# Reworking a minibinder against a mycobacterial anticodon-binding domain

The target is an aminoacyl-tRNA synthetase class I anticodon-binding domain-containing protein from Mycobacterium, possibly one domain of the full protein. Enzymes of this class attach amino acids to their matching tRNAs.

Target sequence: MNSNPARFDQKKADALNAEHIRMLDVEDFTRRLRDYLDVHGHRIELDDAAFATAAELVQTRIVVLGDAWDLLKFLSDDQYAIDPKAAAKELGPDAAPVLDAAVAALKVSDWIAAHIEEVLKAALIEGLELKPRKAFGPIRVAATGTTVSPPLFESLELLGRDRSLARLTSARDSVTK

Starting binder, a minibinder of 63 residues: MDEEVEKIKYFLNFAGPSENEEEAEEKAKYYFKELLEKKGAEYLKDFFGSDELEELLELIEED

In silico complex, binder last:
């Protein structure tokens, strides 16, 4: 039984580098991430406190600092775009009732991750009797543009009410056309 | 942090070009099932978003 040495070496190297990033305290990681984004000209539309929250959300999800940009660039209006493969997977006709219900629920939510979670689960899991993947997938793609994102409810909180509703509504309109 | 948490996050976030979504999903499900049995759901809340936990629980329920 022969393993693939190249694949094994890559996974081991990735694990070691990811571990190094996670060993940084949150404040040090946040500073390094901000410096990285500044050097690369990457802009995220968040104040300092919200940026620190975003950094904390991705610190355990990346191997290199550039991965953080991939996860967070949806927070930049200039960089947000819906990936066509993600749309094909999650934004089919079945997404229409999901997005309609999500928009209605979010309009009455306090804009705090816990409240966002509460209203979306009540509307989609309980109200439409959807399983989590069917409930959350369309929203994740509409809000972040991809199927891989930071935690959804915290991502919506960081994105803000107006941008979240606008993106969900825009994605909803695209399904009916 | 438990190695299983790292593996689950790796396969959910960084499955390489040499792995397709189905393969990455199956590996994440395998490690999540083991970790859930060892540690329980409350422990996992410190490492995964609520949406991710709900989706992972759905995945292992389908087995």
């Amino acid at each position: 039984m022969n393993s693939n040495p190249a694949r094994f070496d890559q996974k081991k190297a990735d694990a070691l580098n990811a571990e190094h990033i996670r060993m940084l305290d949150v404040e040090d990681f946040t500073r390094r991430l901000r410096d990285y984004l500044d050097v690369h000209g990457h802009r995220i539309e968040l104040d300092d406190a919200a940026f620190a929250t975003a950094a904390e959300l991705v610190q355990t999800r990346i191997v290199v600092l550039g991965d953080a940009w991939d996860l967070l660039k949806f927070l930049s209006d200039d960089q947000y775009a819906i990936d066509p493969k993600a749309a094909a997977k999650e934004l089919g006709p079945d997404a229409a009732p999901v997005l309609d219900a999500a928009v209605a629920a979010l309009k009455v939510s306090d804009w705090i991750a816990a409240h966002i979670e509460e209203v979306l689960k009540a509307a989609l899991i309980e109200g439409l009797e959807l399983k989590p993947r069917k409930a959350f997938g369309p929203i994740r793609v509409a809000a972040t543009g991809t199927t891989v994102s930071p935690p959804l409810f915290e991502s919506l909180e960081l994105l803000g009410r107006d941008r979240s509703l606008a993106r969900l509504t825009s994605a909803r309109d695209s399904v009916t056309k | 942090m438990d190695e299983e948490v790292e593996k689950i996050k790796y396969f959910l976030n960084f499955a390489g070009p040499s792995e397709n979504e189905e393969e990455a999903e199956e590996k994440a499900k395998y490690y999540f099932k083991e970790l859930l049995e060892k540690k329980g759901a409350e422990y996992l809340k410190d490492f995964f978003g609520s949406d991710e936990l709900e989706e992972l629980l759905e995945l292992i329920e389908e087995d």

## The site and the starting contacts

The target's surface here is rich in positive charge: Arg22, Arg61, Lys85, Lys121, Lys131, Arg133 and Arg140. Among these lie greasier or flatter residues, including Ile62, Val63, Pro132, Phe136, Val148, Pro151 and Phe153, and a few acids, such as Asp67, Asp70 and Glu117.

The binder meets this surface mainly with helix 1 and helix 4, and helix 2 adds some charged contacts. In helix 1, Glu6 pairs with target Arg22, and Phe14 lies against Arg61, Ile62, Val63 and Asp67. In helix 4, Asp51 and Glu55 both form salt bridges with target Arg140.

Structures and binding effects alike come from a prediction model's assessment of the interface, not from laboratory measurement.

Each step below alters the working design, meaning the most favored version so far. A substitution is carried forward only if the working design is replaced.

## Helix 1's far end and the face of helix 4

**Q:** What happens with Gly16Asn, near the end of helix 1, where the glycine has no steady target contact?

A: Predicted affinity is essentially unchanged, and the working design keeps Gly16. Asn16 finds no steady partner either. Nearby, binder Phe14 loses its contacts with target Arg61 and Ile62, yet the prediction hardly moves.

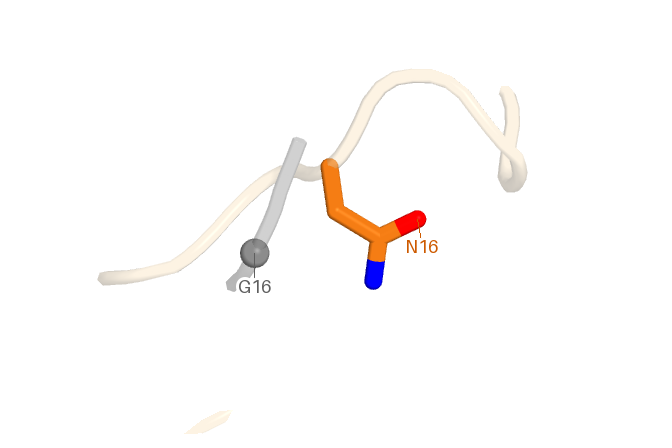
Close-up of Gly16Asn, with the old side chain gray and the new one orange; no target residue, which would be blue, is close enough to be drawn. In every panel, a dashed line is a polar contact in that particular model; only those that persist from model to model count as bonds in the text.

**Q:** How does helix 4 respond to Ser50Leu/Asp51Gln/Leu59Phe? Ser50 hydrogen-bonds to target Glu117 and touches Phe153. Asp51 lies against Phe136, Pro151, Leu152 and Phe153, bridges to Arg140 and hydrogen-bonds to the backbone of Leu152. Leu59 rests on Arg133.

A: A large predicted loss follows, and the working design stands. The model no longer settles on a trustworthy placement, so no new contacts can be read. Glutamine's lack of charge opposite Arg140 may contribute, but the three substitutions cannot be separated.

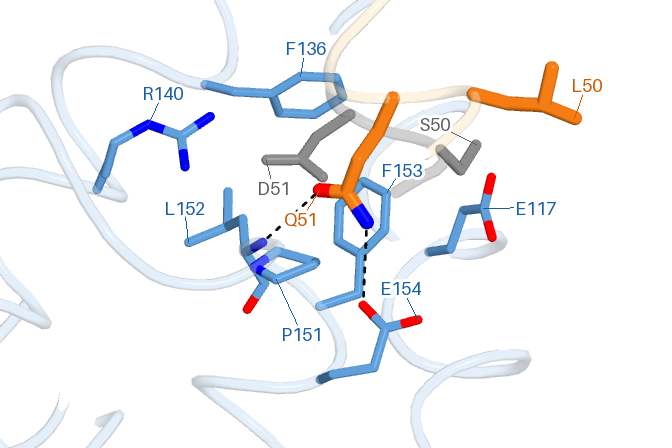
Close-up of Asp51Gln and Ser50Leu, with target residues Glu117, Phe136, Arg140, Pro151, Leu152, Phe153 and Glu154.

**Q:** What does Tyr10Phe/Phe14Ile/Glu25Leu/Asp51Glu do? Tyr10 in helix 1 only grazes target Asp14, and Phe14 covers Arg61, Ile62, Val63 and Asp67. Glu25 in helix 2 bridges to Arg133, while Asp51 has the contacts just described.

A: The set is expected to reduce affinity strongly, so nothing is carried forward. Again the binding arrangement becomes unreliable. Glu51 keeps the negative charge, but Leu25 cannot pair with Arg133, which is one plausible cost among four simultaneous changes.

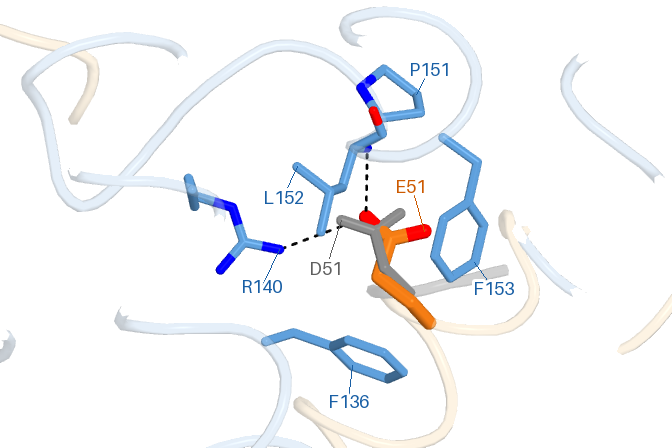
Close-up of Asp51Glu, with target residues Phe136, Arg140, Pro151, Leu152 and Phe153.

**Q:** Does Phe47Tyr matter, given that Phe47 in helix 3 has no steady contact with the target?

A: Predicted affinity falls plainly, and Phe47 stays. Tyr47 gains no target contact, while Phe14 loses Arg61 and Ile62 and Ser50 loses Phe153. The effect is probably indirect, perhaps because tyrosine brings a polar group where phenylalanine had none. The Phe14 losses alone are a weak explanation, since Gly16Asn showed them without a penalty.

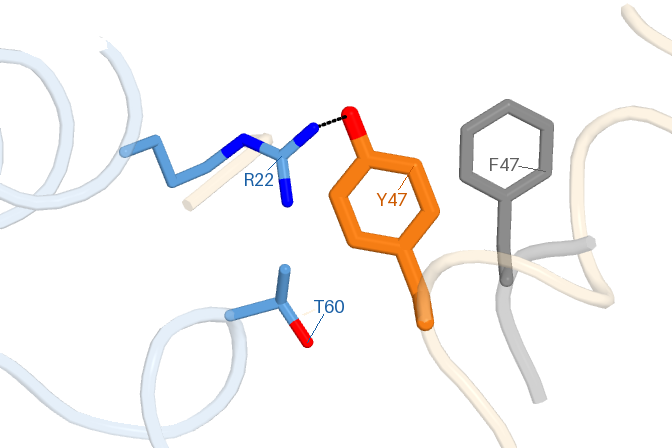
Close-up of Phe47Tyr, with target residues Arg22 and Thr60.

## Helix 4's outer turns and the loop before it

**Q:** Can larger or greasier side chains serve in Phe14Trp/Glu55Trp/Glu58Val/Leu59Trp? Phe14 covers the Arg61 to Val63 stretch and Asp67. Glu55 touches Pro132, Arg133 and Phe136 and bridges to Arg140. Glu58 lies along Lys131, Pro132 and Arg133 and hydrogen-bonds to the backbone of Arg133, where Leu59 also rests.

A: The model gives a large predicted loss, and the working design is retained. No dependable pose remains to show new contacts. Removing two negative charges beside Lys131, Arg133 and Arg140 likely hurts, though the share of each substitution is unknown.

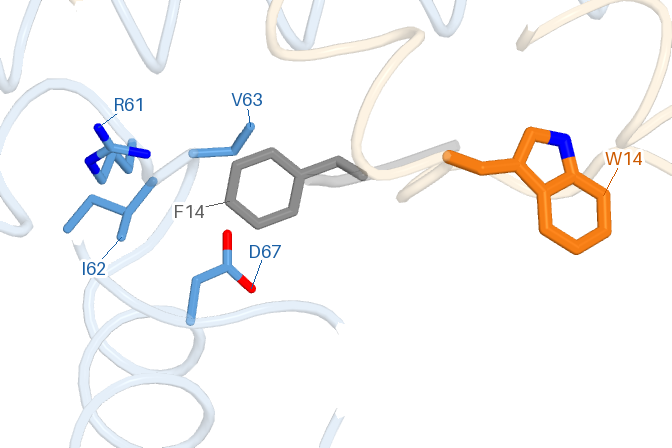
Close-up of Phe14Trp, laid onto the earlier design's pose, with target residues Arg61, Ile62, Val63 and Asp67.

**Q:** What follows from Glu21Gln/Phe47Arg/Glu52Gly/Glu58Thr? Glu21 in helix 2 bridges to target Lys89, and Glu52 in helix 4 bridges to Arg61. Glu58 has its contacts with Lys131, Pro132 and Arg133, and Phe47 has none that are steady.

A: Predicted affinity drops sharply; all four are left behind. The model cannot place this variant with confidence. The set strips three negative charges from the binder and adds a positive one, a poor direction against so basic a surface.

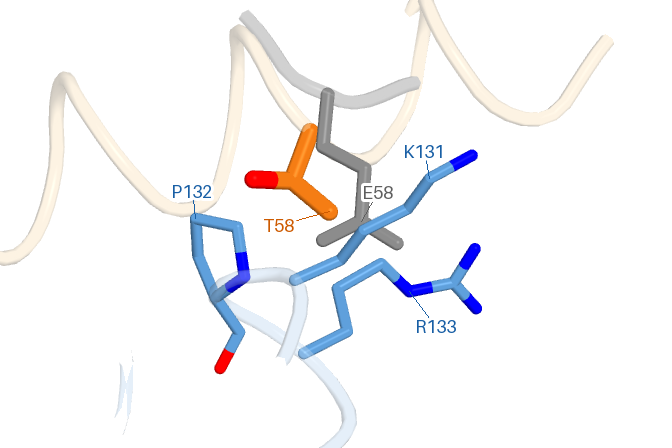
Close-up of Glu58Thr, laid onto the earlier design's pose, with target residues Lys131, Pro132 and Arg133.

**Q:** What if the charges are kept, as in Lys27Arg/Phe47His/Phe48Ala/Glu58Asp? Lys27 in helix 2 sits near target Lys11, a like charge. Phe47 and Phe48, the latter in a loop, have no steady target contact, and Glu58 holds its place along Lys131 to Arg133.

A: This too is a large predicted loss, and the working design does not change. With no reliable pose, the contacts cannot say why. Two large aromatic side chains are gone and Asp58 is shorter than glutamate; either could matter.

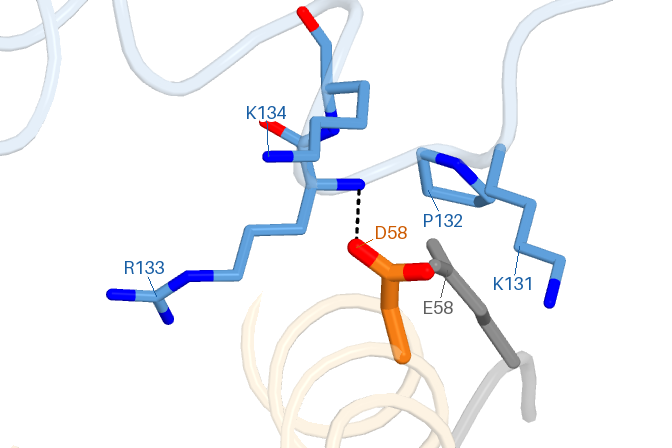
Close-up of Glu58Asp, with target residues Lys131, Pro132, Arg133 and Lys134.

**Q:** How does Tyr10Phe/Glu19Arg/Glu55Leu fare? Tyr10 grazes target Asp14, and Glu19, in the loop after helix 1, has no steady contact. Glu55 touches Pro132, Arg133 and Phe136 and bridges to Arg140.

A: A severe drop in affinity is predicted, so none of the three is kept. Here the new contacts are visible. Phe10 reaches Val63, Arg19 only brushes Val148, and Glu21 gains a hydrogen bond to Thr147. Leu55, however, keeps only Arg133, and Asn13 and Phe14 also lose contacts. An uncharged leucine cannot replace the pairing with Arg140, a likely part of the loss.

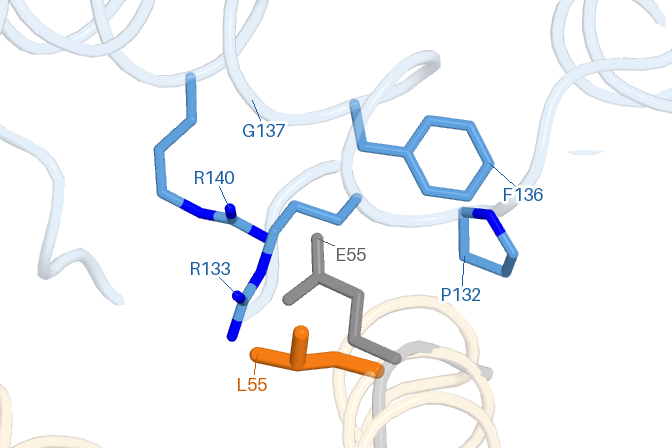
Close-up of Glu55Leu, with target residues Pro132, Arg133, Phe136, Gly137 and Arg140.

**Q:** What does Gly49Asn do in the loop just before helix 4, where Gly49 lies at the fringe of target Arg61 and Pro151?

A: This single substitution brings a large predicted loss, and Gly49 remains. The model loses confidence in the whole arrangement. Asparagine adds a side chain where glycine has none, so a lack of room is a reasonable guess.

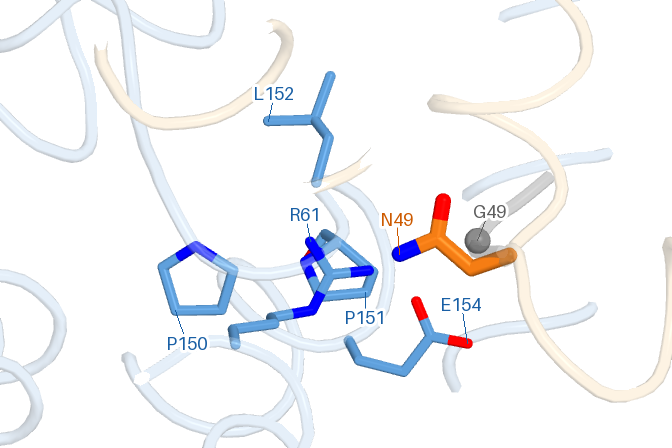
Close-up of Gly49Asn, laid onto the earlier design's pose, with target residues Arg61, Pro150, Pro151, Leu152 and Glu154.

## Helix 1 along Arg22, Thr60 and Arg61

**Q:** What happens with Lys9Leu, when Lys9 hydrogen-bonds to target Thr60 and rests against it, but also sits near the like-charged Arg61?

A: Predicted affinity rises clearly, and Leu9 joins the working design. The hydrogen bond goes, and Leu9 lies against Arg61 instead. Relief from the repulsion between two positive charges probably outweighs the lost bond.

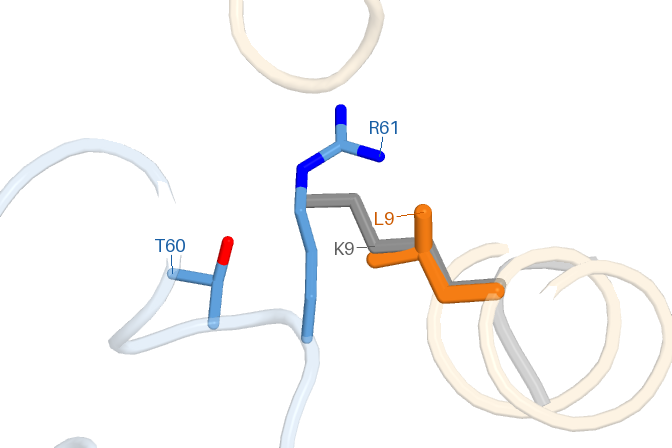
Close-up of Lys9Leu, with target residues Thr60 and Arg61.

**Q:** With Leu9 in place, what does Phe14Met/Glu52Arg/Glu58Arg bring? Phe14 covers Arg61, Ile62, Val63 and Asp67, Glu52 bridges to Arg61, and Glu58 lies along Lys131, Pro132 and Arg133.

A: The combination is expected to reduce affinity greatly, and the working design keeps all three original residues. No credible pose survives. Two acids facing positive target residues have become arginines, so repulsion is a likely contributor.

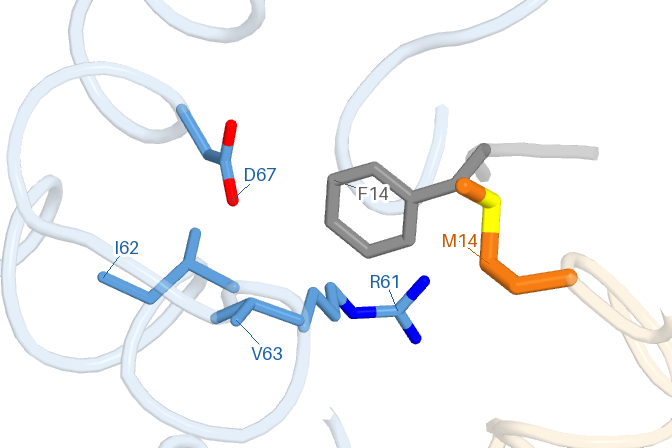
Close-up of Phe14Met, laid onto the earlier design's pose, with target residues Arg61, Ile62, Val63 and Asp67.

**Q:** Does reversing the charge in Glu6Arg matter, when Glu6 in helix 1 touches target Arg22 and forms a salt bridge with it?

A: Predicted affinity holds about level, and Glu6 is retained. Arg6 still lies against Arg22, now with like charges close together. The contacts alone would suggest a penalty, so they do not explain this result.

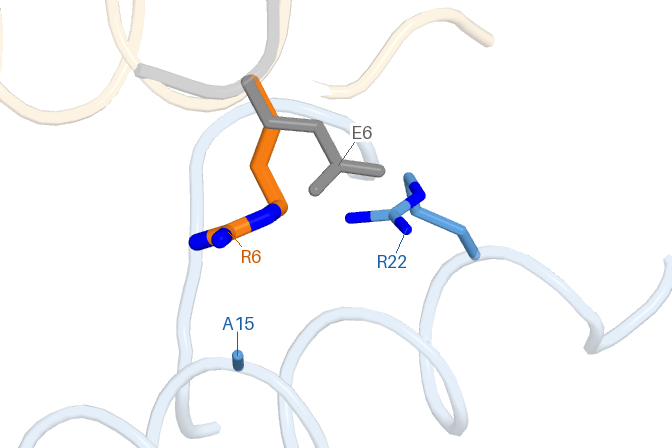
Close-up of Glu6Arg, with target residues Ala15 and Arg22.

## Both ends of the interface together

**Q:** What does Gly16Asn/Pro17Lys/Glu54Ala do? Gly16 has no steady contact and Pro17 rests on target Val148. Glu54 in helix 4 touches Lys121, Pro132 and Phe136 and bridges to Lys121.

A: There is a plain predicted gain, and all three enter the working design. Asn16 now meets Val148, Lys17 forms a salt bridge with Asp70, and Ala54 keeps only Pro132. Asn13 picks up Arg61 as Phe14 lets it go. The new pairing of opposite charges at Asp70 may help, but no variant isolates it. Gly16Asn alone was neutral in the earlier background.

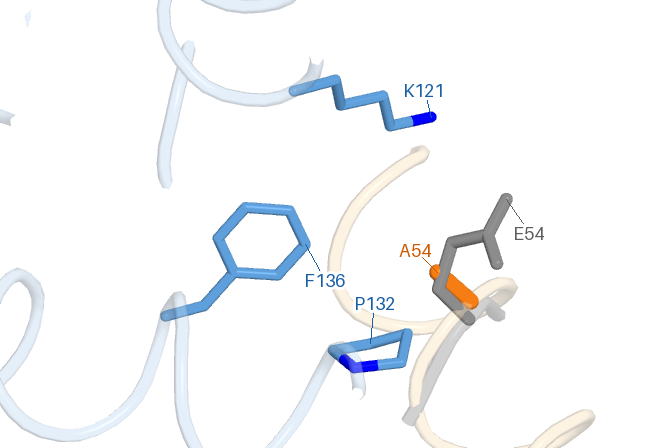
Close-up of Glu54Ala, with target residues Lys121, Pro132 and Phe136.

**Q:** What comes of Phe11Tyr/Asn13Ala/Lys27Asn/Leu53Ile? Only Asn13 has a steady target contact, with Arg61; Phe11 in helix 1, Lys27 in helix 2 and Leu53 in helix 4 have none.

A: The set is expected to enhance affinity, again by a plain margin, and all four are carried forward. Ala13 still touches Arg61, and the other three remain without target contacts. Glu52 gains Pro151, while Ser50 loses a hydrogen bond to Lys121 and its contact with Phe153. These mixed shifts do not account for the gain.

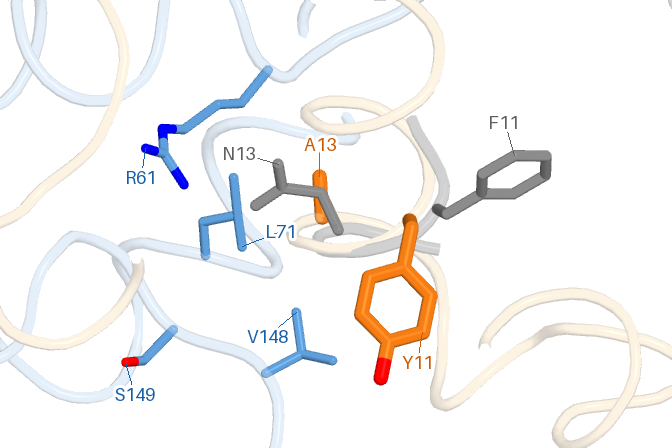
Close-up of Asn13Ala and Phe11Tyr, with target residues Arg61, Leu71, Val148 and Ser149.

**Q:** Can helix 4 exchange acids for greasy side chains in Asp51Phe/Glu52Leu/Glu58Val? Asp51 keeps its contacts with Phe136, Arg140 and the Pro151 to Phe153 stretch, though the like-charged Glu154 is near. Glu52 bridges to Arg61 and touches Pro151, and Glu58 lies along Lys131 to Arg133.

A: The prediction is a large loss, and the acids stay. The pose is no longer dependable. Three negative charges vanish opposite Arg61, Arg133 and Arg140, which probably matters more than any added greasy surface.

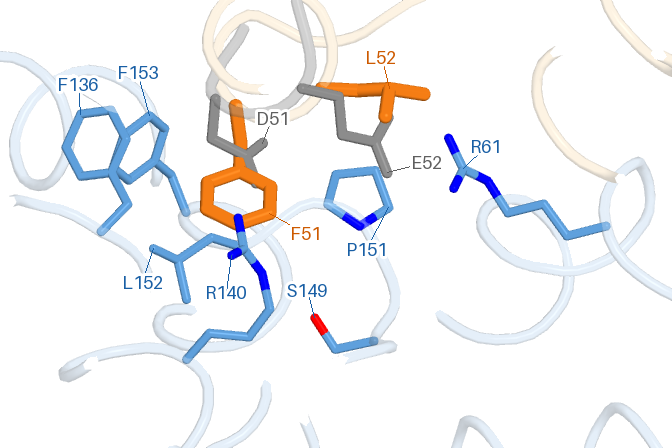
Close-up of Asp51Phe and Glu52Leu, laid onto the earlier design's pose, with target residues Arg61, Phe136, Arg140, Ser149, Pro151, Leu152 and Phe153.

**Q:** What does Ala15Leu/Glu25Tyr/Glu58Thr change? Ala15 in helix 1 skims target Val148, Glu25 bridges to Arg133, and Glu58 touches Lys131, Pro132 and Arg133 and hydrogen-bonds to Arg133's backbone.

A: Predicted affinity falls steeply, so the working design is left as it was. Leu15 still only skims Val148. Tyr25 lies against Arg133 without a salt bridge, and Thr58 keeps Lys131 and Pro132 but loses Arg133. Ala13 also loses Arg61, and Phe14 loses Val63 and Asp67. Less negative charge around Arg133 is a likely part of the cost.

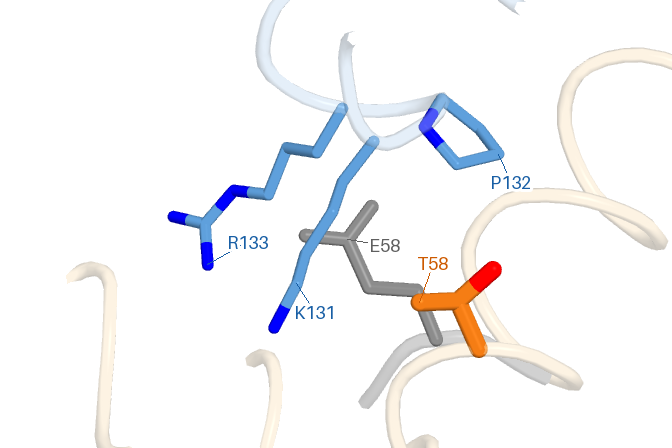
Close-up of Glu58Thr, with target residues Lys131, Pro132 and Arg133.

## The final design

The overall best is the working design that carries Lys9Leu, Gly16Asn/Pro17Lys/Glu54Ala and Phe11Tyr/Asn13Ala/Lys27Asn/Leu53Ile. Its predicted gain over the starting binder is large, and its modelled interface is confident.

Final binder: MDEEVEKILYYLAFANKSENEEEAEENAKYYFKELLEKKGAEYLKDFFGSDEIAELLELIEED

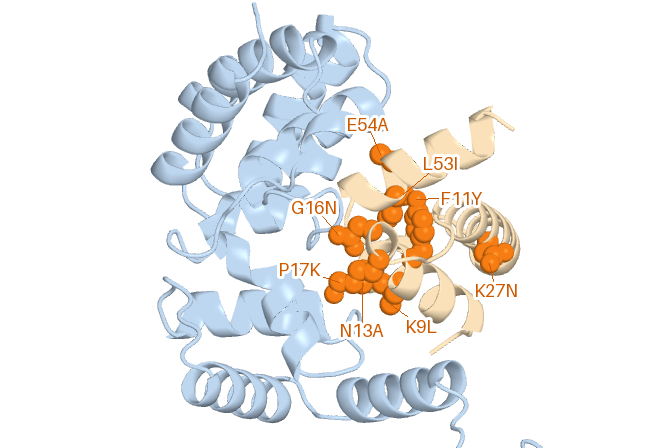
The whole final complex, with the target pale blue, the binder pale orange and the side chains that differ from the start shown as orange spheres.

## What this target wants from a binder

The predictions favor an acidic helix 4 against the basic patch. Asp51 and Glu55 face Arg140, Glu52 faces Arg61, and Glu58 lies along Lys131, Pro132 and Arg133. Glu25 in helix 2 supports them by pairing with Arg133. Every set that altered any of these five brought a large predicted loss, but none was changed alone, so their separate weights are unknown. Even the charge-keeping Asp51Glu and Glu58Asp appeared only in losing sets.

On helix 1, the predictions favor a greasy side chain at position 9, beside Arg61; that lesson comes from a single substitution. Phe14 is best kept: isoleucine, tryptophan and methionine all appeared in losing sets, though never alone. Lysine at position 17 suits Asp70, within a set that gained as a whole.

Not every charge pair is essential. Glu6Arg was neutral, and Glu54Ala was tolerated within a winning set. Residues away from the target can still matter: Gly49 and Phe47 are best left alone, since each gave a predicted loss when changed singly. Above all, avoid trading helix 4's acids for neutral, greasy or positive side chains.